The target was a bacterial cyclophilin-like domain-containing protein.

Target sequence: MDIRFIFDDKTVSATLENNEITRDFIEQLPLTFALEDYAQTEKIAYLPRKLITTNAPKGSKGMRGDISYYAPWGNLVVFYKDFGFANGLIHLGEINEGLERFTRGGNLTVTIEVAE

Starting minibinder sequence: MTPREEAQQIVDDVKEDLEAGRISAQEGIRRLRRAKRILLGSGEESEEASSLLRYIMHFIYHLERQ

Predicted starting complex, target first:
């Protein structure tokens, strides 16, 4: 299941897992917001609506290139460096190519939408 | 009480005190930074410790946006 991140100068493709949680995420697309830098390891944004995570695994490792959802605070995460394990961190998918676009400082305005 | 349990107690108390209006966001951040120091000073590298660390850091981030 493919999505894309549309920046002002570039489009970055990503592949999502195919499960109940990722389908719930897809239902909110398209989304436009600022991705904010967090801890120089990831970019985050709060979703307008928390995902339904009833059947999610307890947690996961945040690895470079991952797209995740952090359930305790309701935010989307794109990791551009490894973090490690956290309860409530839910793997959604991964960036295919162009991960470096997420490493720029400051806020990154992006539109996320389903790719065909 | 282990260091991780102590840090968790601080987190829980901060949540309660903020909800009740007893402390400011800035005071919450100061307490959460202390919880972070306690947790990191323990040297514990368990999944429980890394999970609590992430929670604390995002809590601080959330309060900083207030």
């Amino acid at each position: 299941m493919d999505i894309r991140f549309i920046f002002d100068d570039k489009t970055v493709s990503a592949t999502l897992e195919n499960n109940e949680i990722t389908r719930d995420f897809i239902e909110q697309l398209p989304l436009t917001f600022a991705l904010e830098d967090y801890a120089q390891t990831e970019k985050i944004a709060y979703l307008p609506r928390k995902l339904i995570t009833t059947n999610a695994p307890k947690g996961s490792k945040g690895m470079r290139g991952d797209i995740s959802y952090y359930a305790p605070w309701g935010n989307l995460v794109v990791f551009y460096k490894d973090f490690g394990f956290a309860n409530g961190l839910i793997h959604l998918g991964e960036i295919n190519e162009g991960l470096e676009r997420f490493t720029r400082g400051g806020n990154l305005t992006v539109t996320i939408e389903v790719a065909e | 009480m282990t260091p991780r349990e102590e840090a968790q107690q601080i987190v829980d108390d901060v949540k309660e005190d903020l909800e009740a209006g007893r402390i400011s966001a800035q005071e919450g951040i100061r307490r959460l930074r202390r919880a972070k120091r306690i947790l990191l000073g323990s040297g514990e590298e368990s999944e429980e410790a890394s999970s609590l660390l992430r929670y604390i850091m995002h809590f601080i981030y959330h309060l900083e946006r207030q």

All structures and outcomes here were computed, and none was measured at the bench.

## Variant 1: Y55F, R65F

Y55F and R65F, both in binder helix 3, gave a predicted loss against the parent, the best design so far and here the starting sequence. Y55 had rested against target P72 and W73, its backbone hydrogen-bonded to target Y70. R65 had formed a salt bridge with target E36 and touched Y46. Phenylalanine cannot make that bridge, but the variant could not be placed reliably, so the cause stayed open.

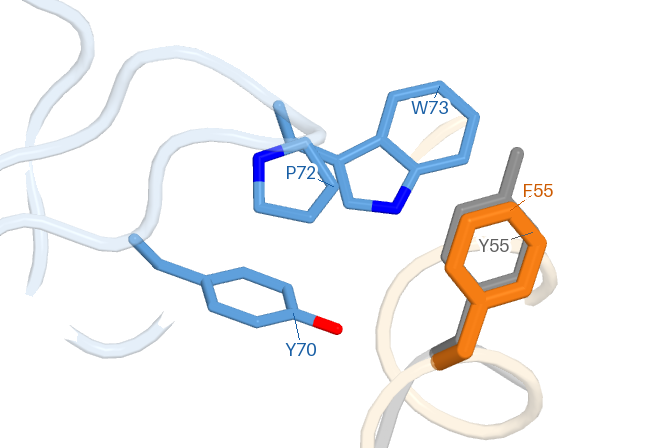
Y55F beside target Y70, P72 and W73, with the old side chain gray, the new one orange and target residues blue. These views use one predicted model apiece and draw its polar contacts as dashes; a bond that most other predictions lack is treated as absent in the text.

## Variant 2: L40A, M57R

Pairing L40A with M57R led to a predicted loss. Position 40, in helix 2, had no steady target contact either way. In helix 3, M57 had lain against target Y38, which arginine only grazed. Binder R54 also left target F79, and binder R65 left target Y46. Methionine may suit the Y38 ring better than a charged chain, though trimming L40 could have disturbed the binder's fold.

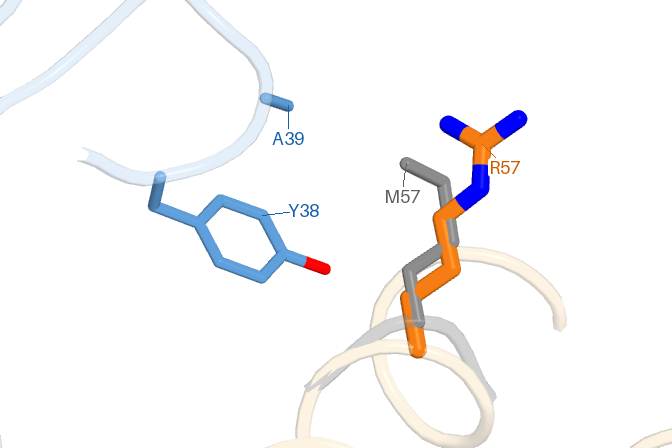
M57R near target Y38 and A39.

## Variant 3: E47L, M57F

A predicted loss followed E47L and M57F. In the parent, these helix 3 residues had touched target F85 and Y38, respectively. Both replacements were hydrophobic, plausible partners for aromatic rings, yet no dependable binding arrangement emerged to show what had changed.

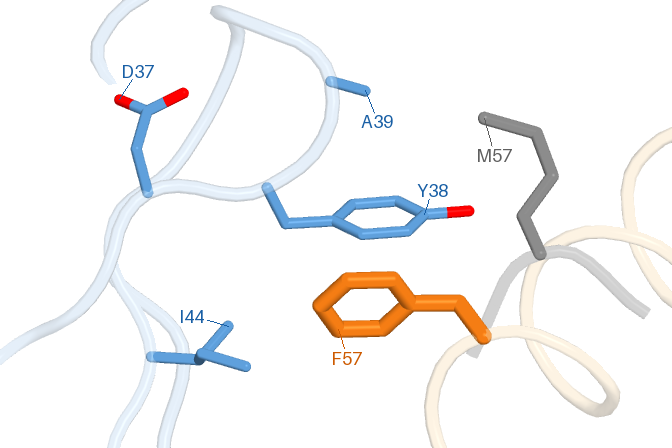
M57F with target D37, Y38, A39 and I44.

## Variant 4: R54K, R65E

R54K with R65E came out as a predicted loss. In helix 3, K54 kept arginine's salt bridge to target E42 and its contacts with Y70, F83 and A86, but missed F79. E65 still touched target Y46, but put a negative charge beside E36, probably turning attraction into repulsion. Binder H58 left target Y38 and hydrogen-bonded to E42 and N75.

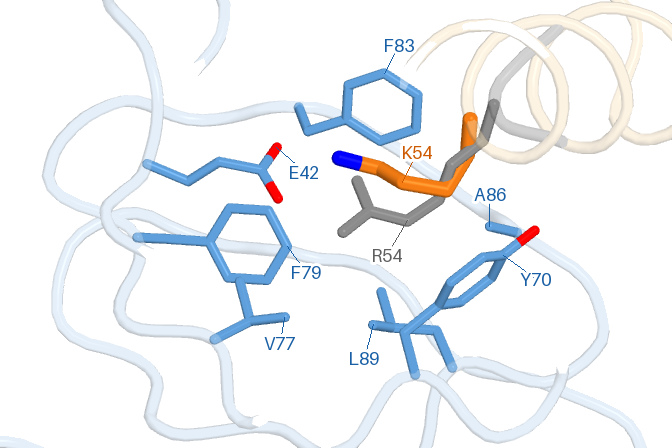
R54K among target E42, Y70, F79, F83 and A86.

## Variant 5: S50A, R65K

The conservative helix 3 edits S50A and R65K produced a predicted loss. Without serine's hydroxyl, A50 gave up the hydrogen bond to the backbone of target F85 and only brushed that residue. K65 preserved the salt bridge to target E36 but not the Y46 contact, and binder R54 slipped off target F79. Keeping the charge at 65 was not enough in this pair.

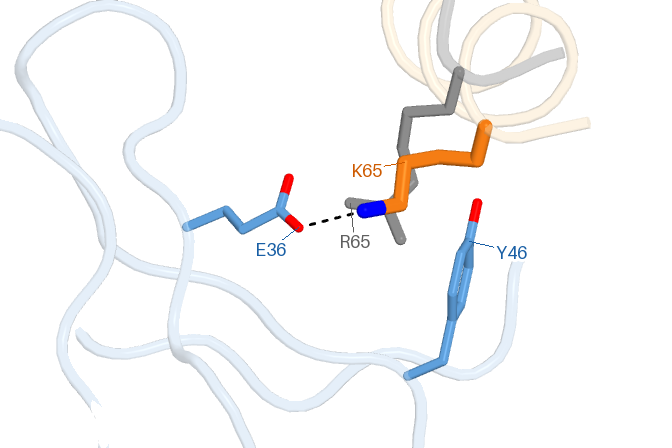
R65K next to target E36 and Y46.

## Variant 6: H58K, Y61H

For H58K and Y61H, the outcome was a large predicted loss. H58 had sat among target Y38, I44, Y70 and W73. One helical turn along, Y61 had hydrogen-bonded to target E36 and leaned on Y38 and I44. Removing one ring and shrinking the other may have left this largely hydrophobic surface poorly covered, though the new complex was too uncertain to check.

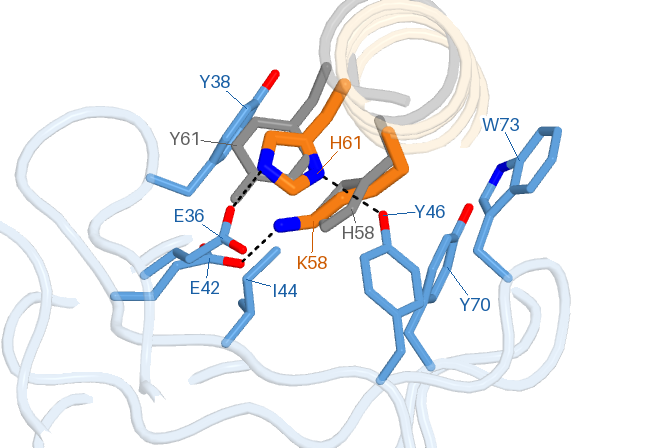
H58K and Y61H with target E36, Y38, I44, Y70 and W73.

## Variant 7: Y55L, R65A

Y55L plus R65A brought a large predicted loss. The edits removed the ring that had met target P72 and W73 and the charge that had paired with target E36. Either could have mattered, and the variant's position on the target was unresolved.

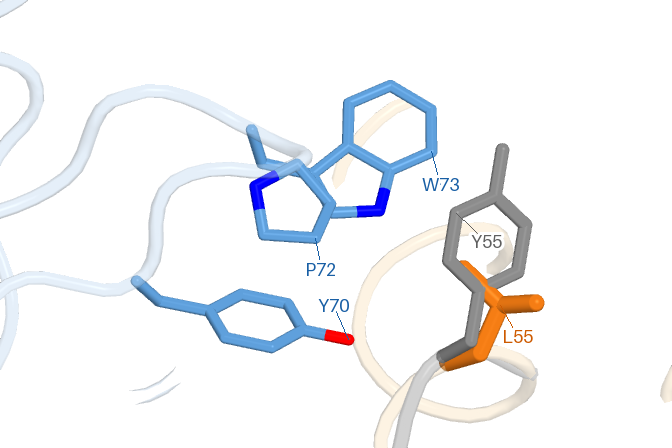
Y55L beside target Y70, P72 and W73.

## Variant 8: E47V, Y61W

Combining E47V and Y61W resulted in a predicted loss. V47 touched target F85, as glutamate had. W61 kept tyrosine's packing against target E36, Y38 and I44 and added Y46, but lacked its hydrogen bond to E36. Binder H62 gained a hydrogen bond to target Y46, while binder S51 and R54 lost touch with target A86 and F79, respectively. The missing contacts may have outweighed the new ones. The starting design remained the parent.

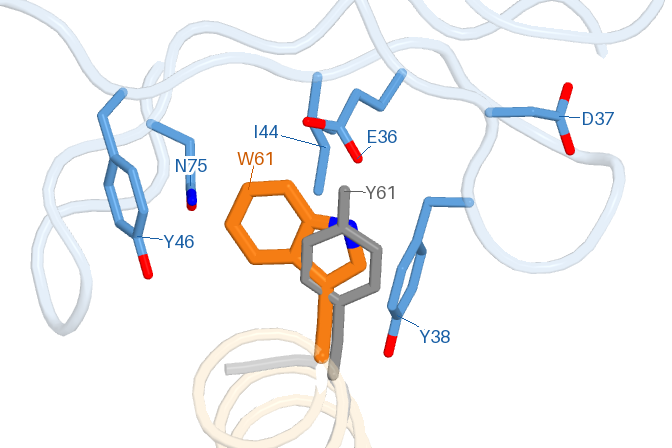
Y61W against target E36, Y38, I44 and Y46.

## Variant 9: A25R, R54Y

A25R and R54Y gave a large predicted gain, and both were carried forward. Position 25, in helix 2, made no steady target contact before or after. Y54 replaced the salt bridge to target E42 with a hydrogen bond, kept the contacts with Y70, F79, F83 and A86, and added packing against E42 and L89. Tyrosine plausibly suited this pocket by offering a ring to its hydrophobic walls and a hydroxyl to its acid, although it was not tested apart from A25R.

Binder L53 now touched target F83, and binder R65 left target Y46. Binder H58 traded target Y38 for hydrogen bonds to E42 and N75, but a similar shift had accompanied the loss in variant 4, so it was unlikely to explain the gain alone.

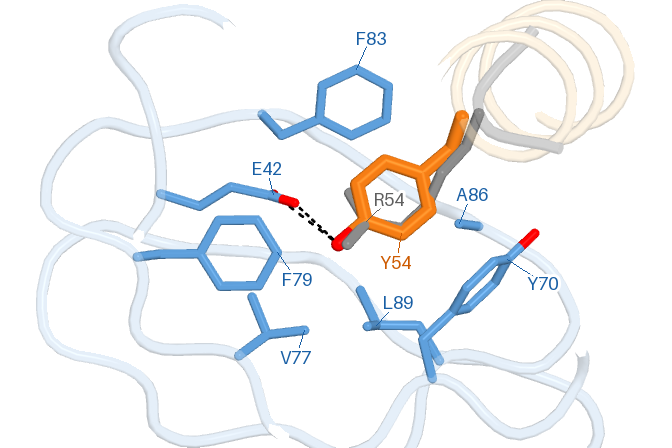
R54Y among target E42, Y70, F79, F83, A86 and L89.

## Variant 10: S51R, Y55E

On the new parent, S51R and Y55E caused a large predicted loss. S51, in helix 3, had nestled against target A86 and N87, hydrogen-bonding to the backbones of F85 and N87. Arginine may have been too bulky for so close an approach, and glutamate was probably a poor substitute for the ring against target P72 and W73. No trustworthy complex was available to confirm either idea.

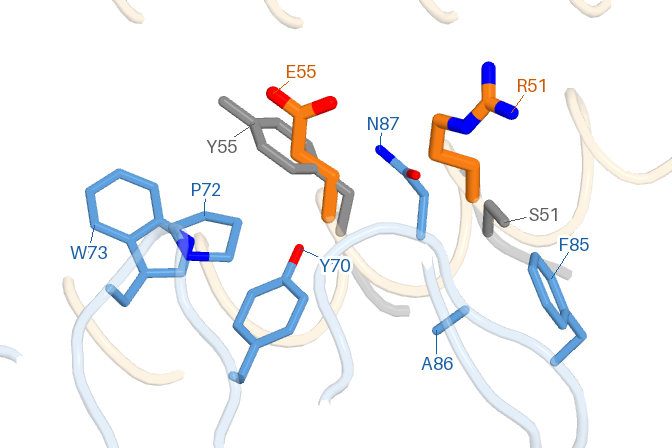
S51R and Y55E with target P72, W73, F85, A86 and N87.

## Variant 11: S51E, Y61F

The predicted loss from S51E and Y61F was large. Glutamate put a longer, charged chain where serine had met the target backbone at F85 and N87. Phenylalanine lacked the hydroxyl with which Y61 could hydrogen-bond to target E36. Both edits thus threatened polar contacts, though the binder's placement was too doubtful to show their fate.

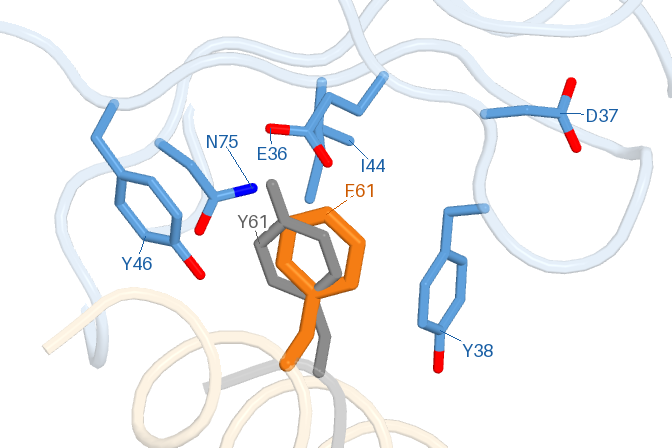
Y61F near target E36, Y38, I44 and Y46.

## Variant 12: E47Q, F59E

E47Q together with F59E yielded a predicted loss. Q47 still touched target F85, and E59, also in helix 3, still touched target W73, so the contacts did not explain the result. A carboxylate may simply be a poorer neighbor for tryptophan than a phenyl ring.

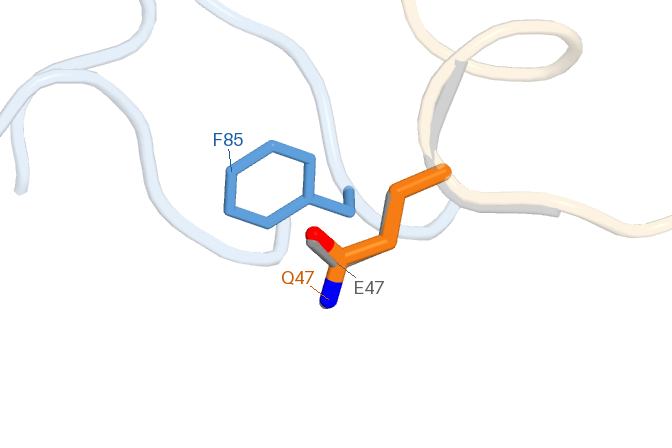
E47Q beside target F85.

## Variant 13: Y55L, Y61H

With Y55L and Y61H came a large predicted loss. L55 only skimmed target Y70, P72 and W73, whereas tyrosine had sat firmly on the latter two. H61 kept the hydrogen bond to target E36, added one to Y46 and still met Y38 and I44. Binder R65 regained target Y46, but binder H62 lost its hydrogen bond there, and binder H58 lost target W73 and N75. Looser coverage around W73 was a plausible cause.

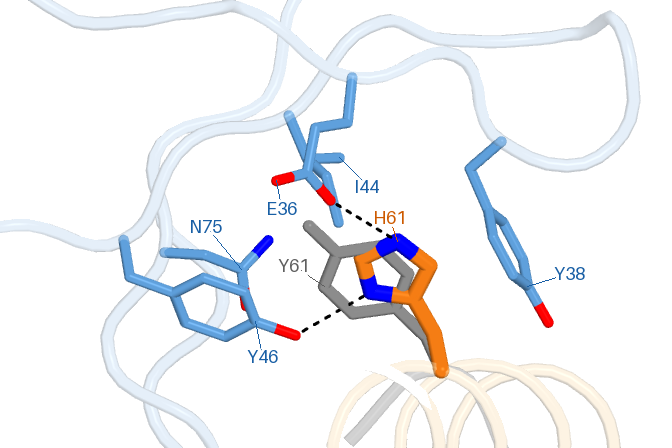
Y61H with target E36, Y38, I44 and Y46.

## Variant 14: E47L, Y61W

E47L and Y61W produced a predicted gain, and this variant became the parent. L47 kept the contact with target F85, now offering the ring a hydrophobic side chain. W61 retained tyrosine's contacts with target E36, Y38, I44 and Y46 and extended to A45, while binder H58 left target W73. Unlike in variant 8, tryptophan also hydrogen-bonded to E36, which may have let its larger ring pay off. Each edit had earlier appeared in a losing pair, so their value probably depended on context, and neither could be credited alone.

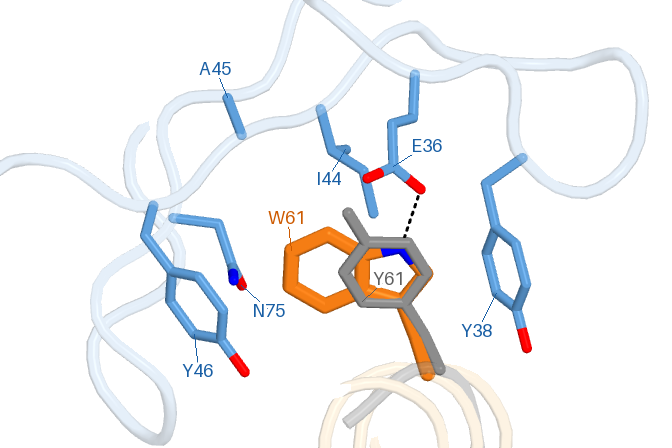
Y61W against target E36, Y38, I44, A45 and Y46.

## Variant 15: F59L, W61F

F59L and W61F amounted to a large predicted loss. L59 stayed on target W73, but binder Y55 came off it. F61 still touched target E36, Y38 and I44, yet lost A45, Y46 and the hydrogen bond to E36. Binder H62 also lost its hydrogen bond to target Y46. As in variant 11, a ring with no hydrogen-bond donor seemed a poor fit at 61.

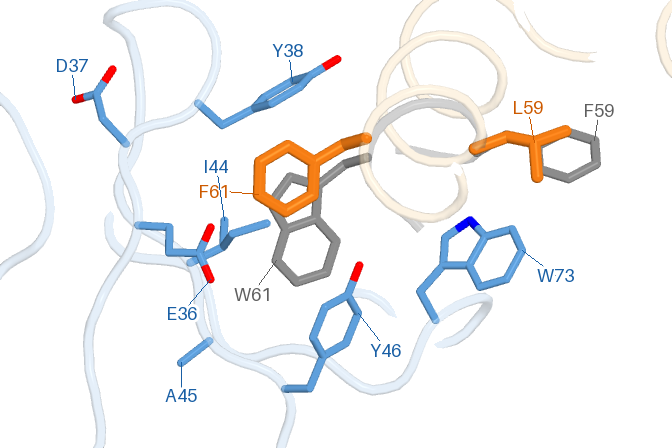
W61F and F59L with target E36, Y38, I44, A45, Y46 and W73.

## Variant 16: M57F, Q66G

A large predicted loss accompanied M57F and Q66G. F57 kept methionine's packing and backbone hydrogen bond with target Y38 and added F83, while binder H58 regained target W73. At the binder's C-terminal tail, G66 lost glutamine's faint contact with target Y46. These contacts did not account for the drop, though M57F had also been part of the loss in variant 3.

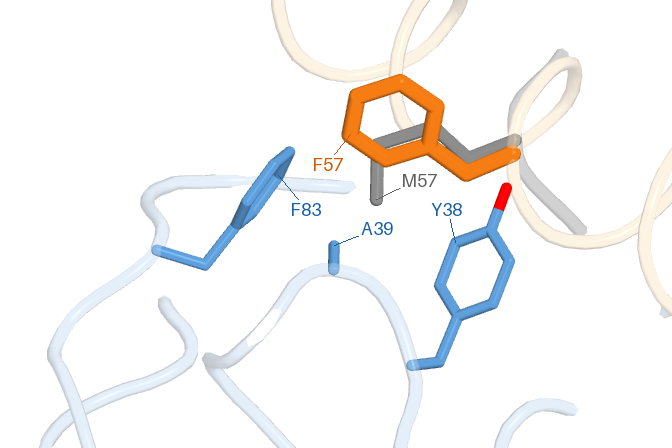
M57F near target Y38, A39 and F83.

## Variant 17: Y54K, Q66E

Y54K with Q66E ended in a large predicted loss, and the binder had no reliable placement. Q66 had been marginal, whereas Y54 had filled the pocket of target Y70, F79, F83, A86 and L89. Lysine could pair with target E42, as in variant 4, but probably could not replace the ring.

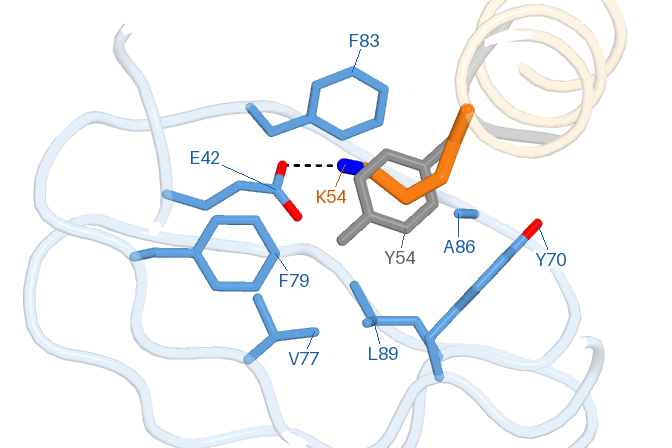
Y54K among target E42, Y70, F79, F83, A86 and L89.

## Variant 18: H62F, Q66E

H62F and Q66E registered a large predicted loss. Near the end of helix 3, F62 still touched target Y46 and W73 but could not make histidine's hydrogen bond to Y46. E66 had no steady target contact. Binder H58 regained target W73, but binder W61 stopped packing against target E36 and A45, and binder S51 lost its backbone hydrogen bond to target F85. The interface seemed to loosen at both ends.

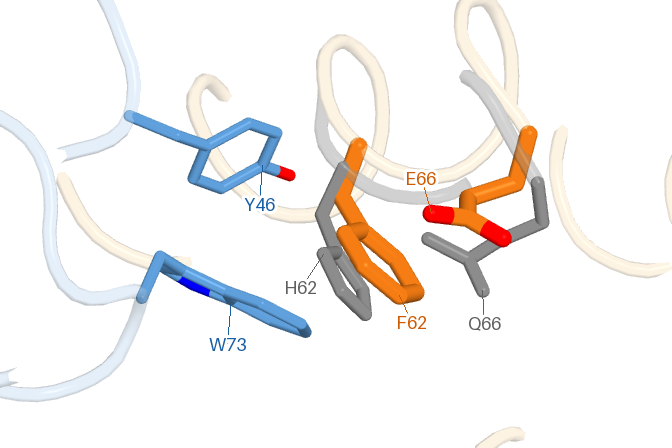
H62F and Q66E with target Y46 and W73.

## What the predictions favored

Variant 14 was the best overall, carrying A25R, E47L, R54Y and Y61W. It was a large predicted gain over the start, with a confidently modelled interface.

Final sequence: MTPREEAQQIVDDVKEDLEAGRISRQEGIRRLRRAKRILLGSGEESLEASSLLYYIMHFIWHLERQ

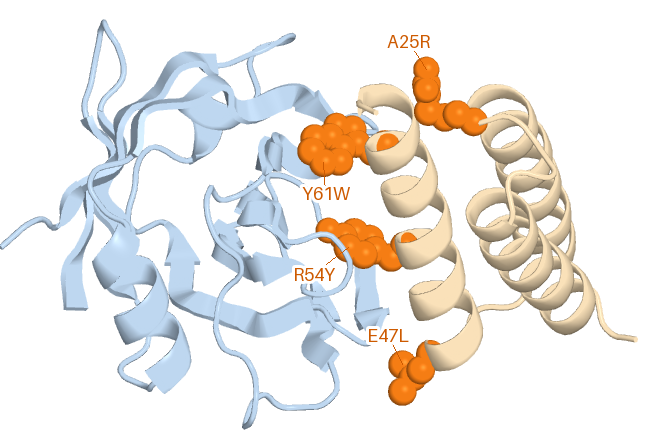
The whole final complex, with the target pale blue, the binder pale orange and side chains that differ from the start as orange spheres.

Helix 3 carried the interface. Since edits came in pairs, each preference is an inference. The predictions favored rings that can also hydrogen-bond: tyrosine at binder position 54, in the hydrophobic pocket beside target E42, and tryptophan at 61, across target Y38, I44 and Y46 and bonded to E36.

Around these, they favored binder L47 on target F85, small serines at 50 and 51 against the target backbone, and methionine at 57 on target Y38. They also favored keeping aromatics at 55 and 59 against target W73, histidines at 58 and 62 for target E42 and Y46, and arginine at 65 for target E36.

The predictions disfavored variants with long charged chains at 51, lysine at 54 or 58, leucine or glutamate at 55 or 59, phenylalanine at 57, 61 or 62, or an acid at 65 facing target E36.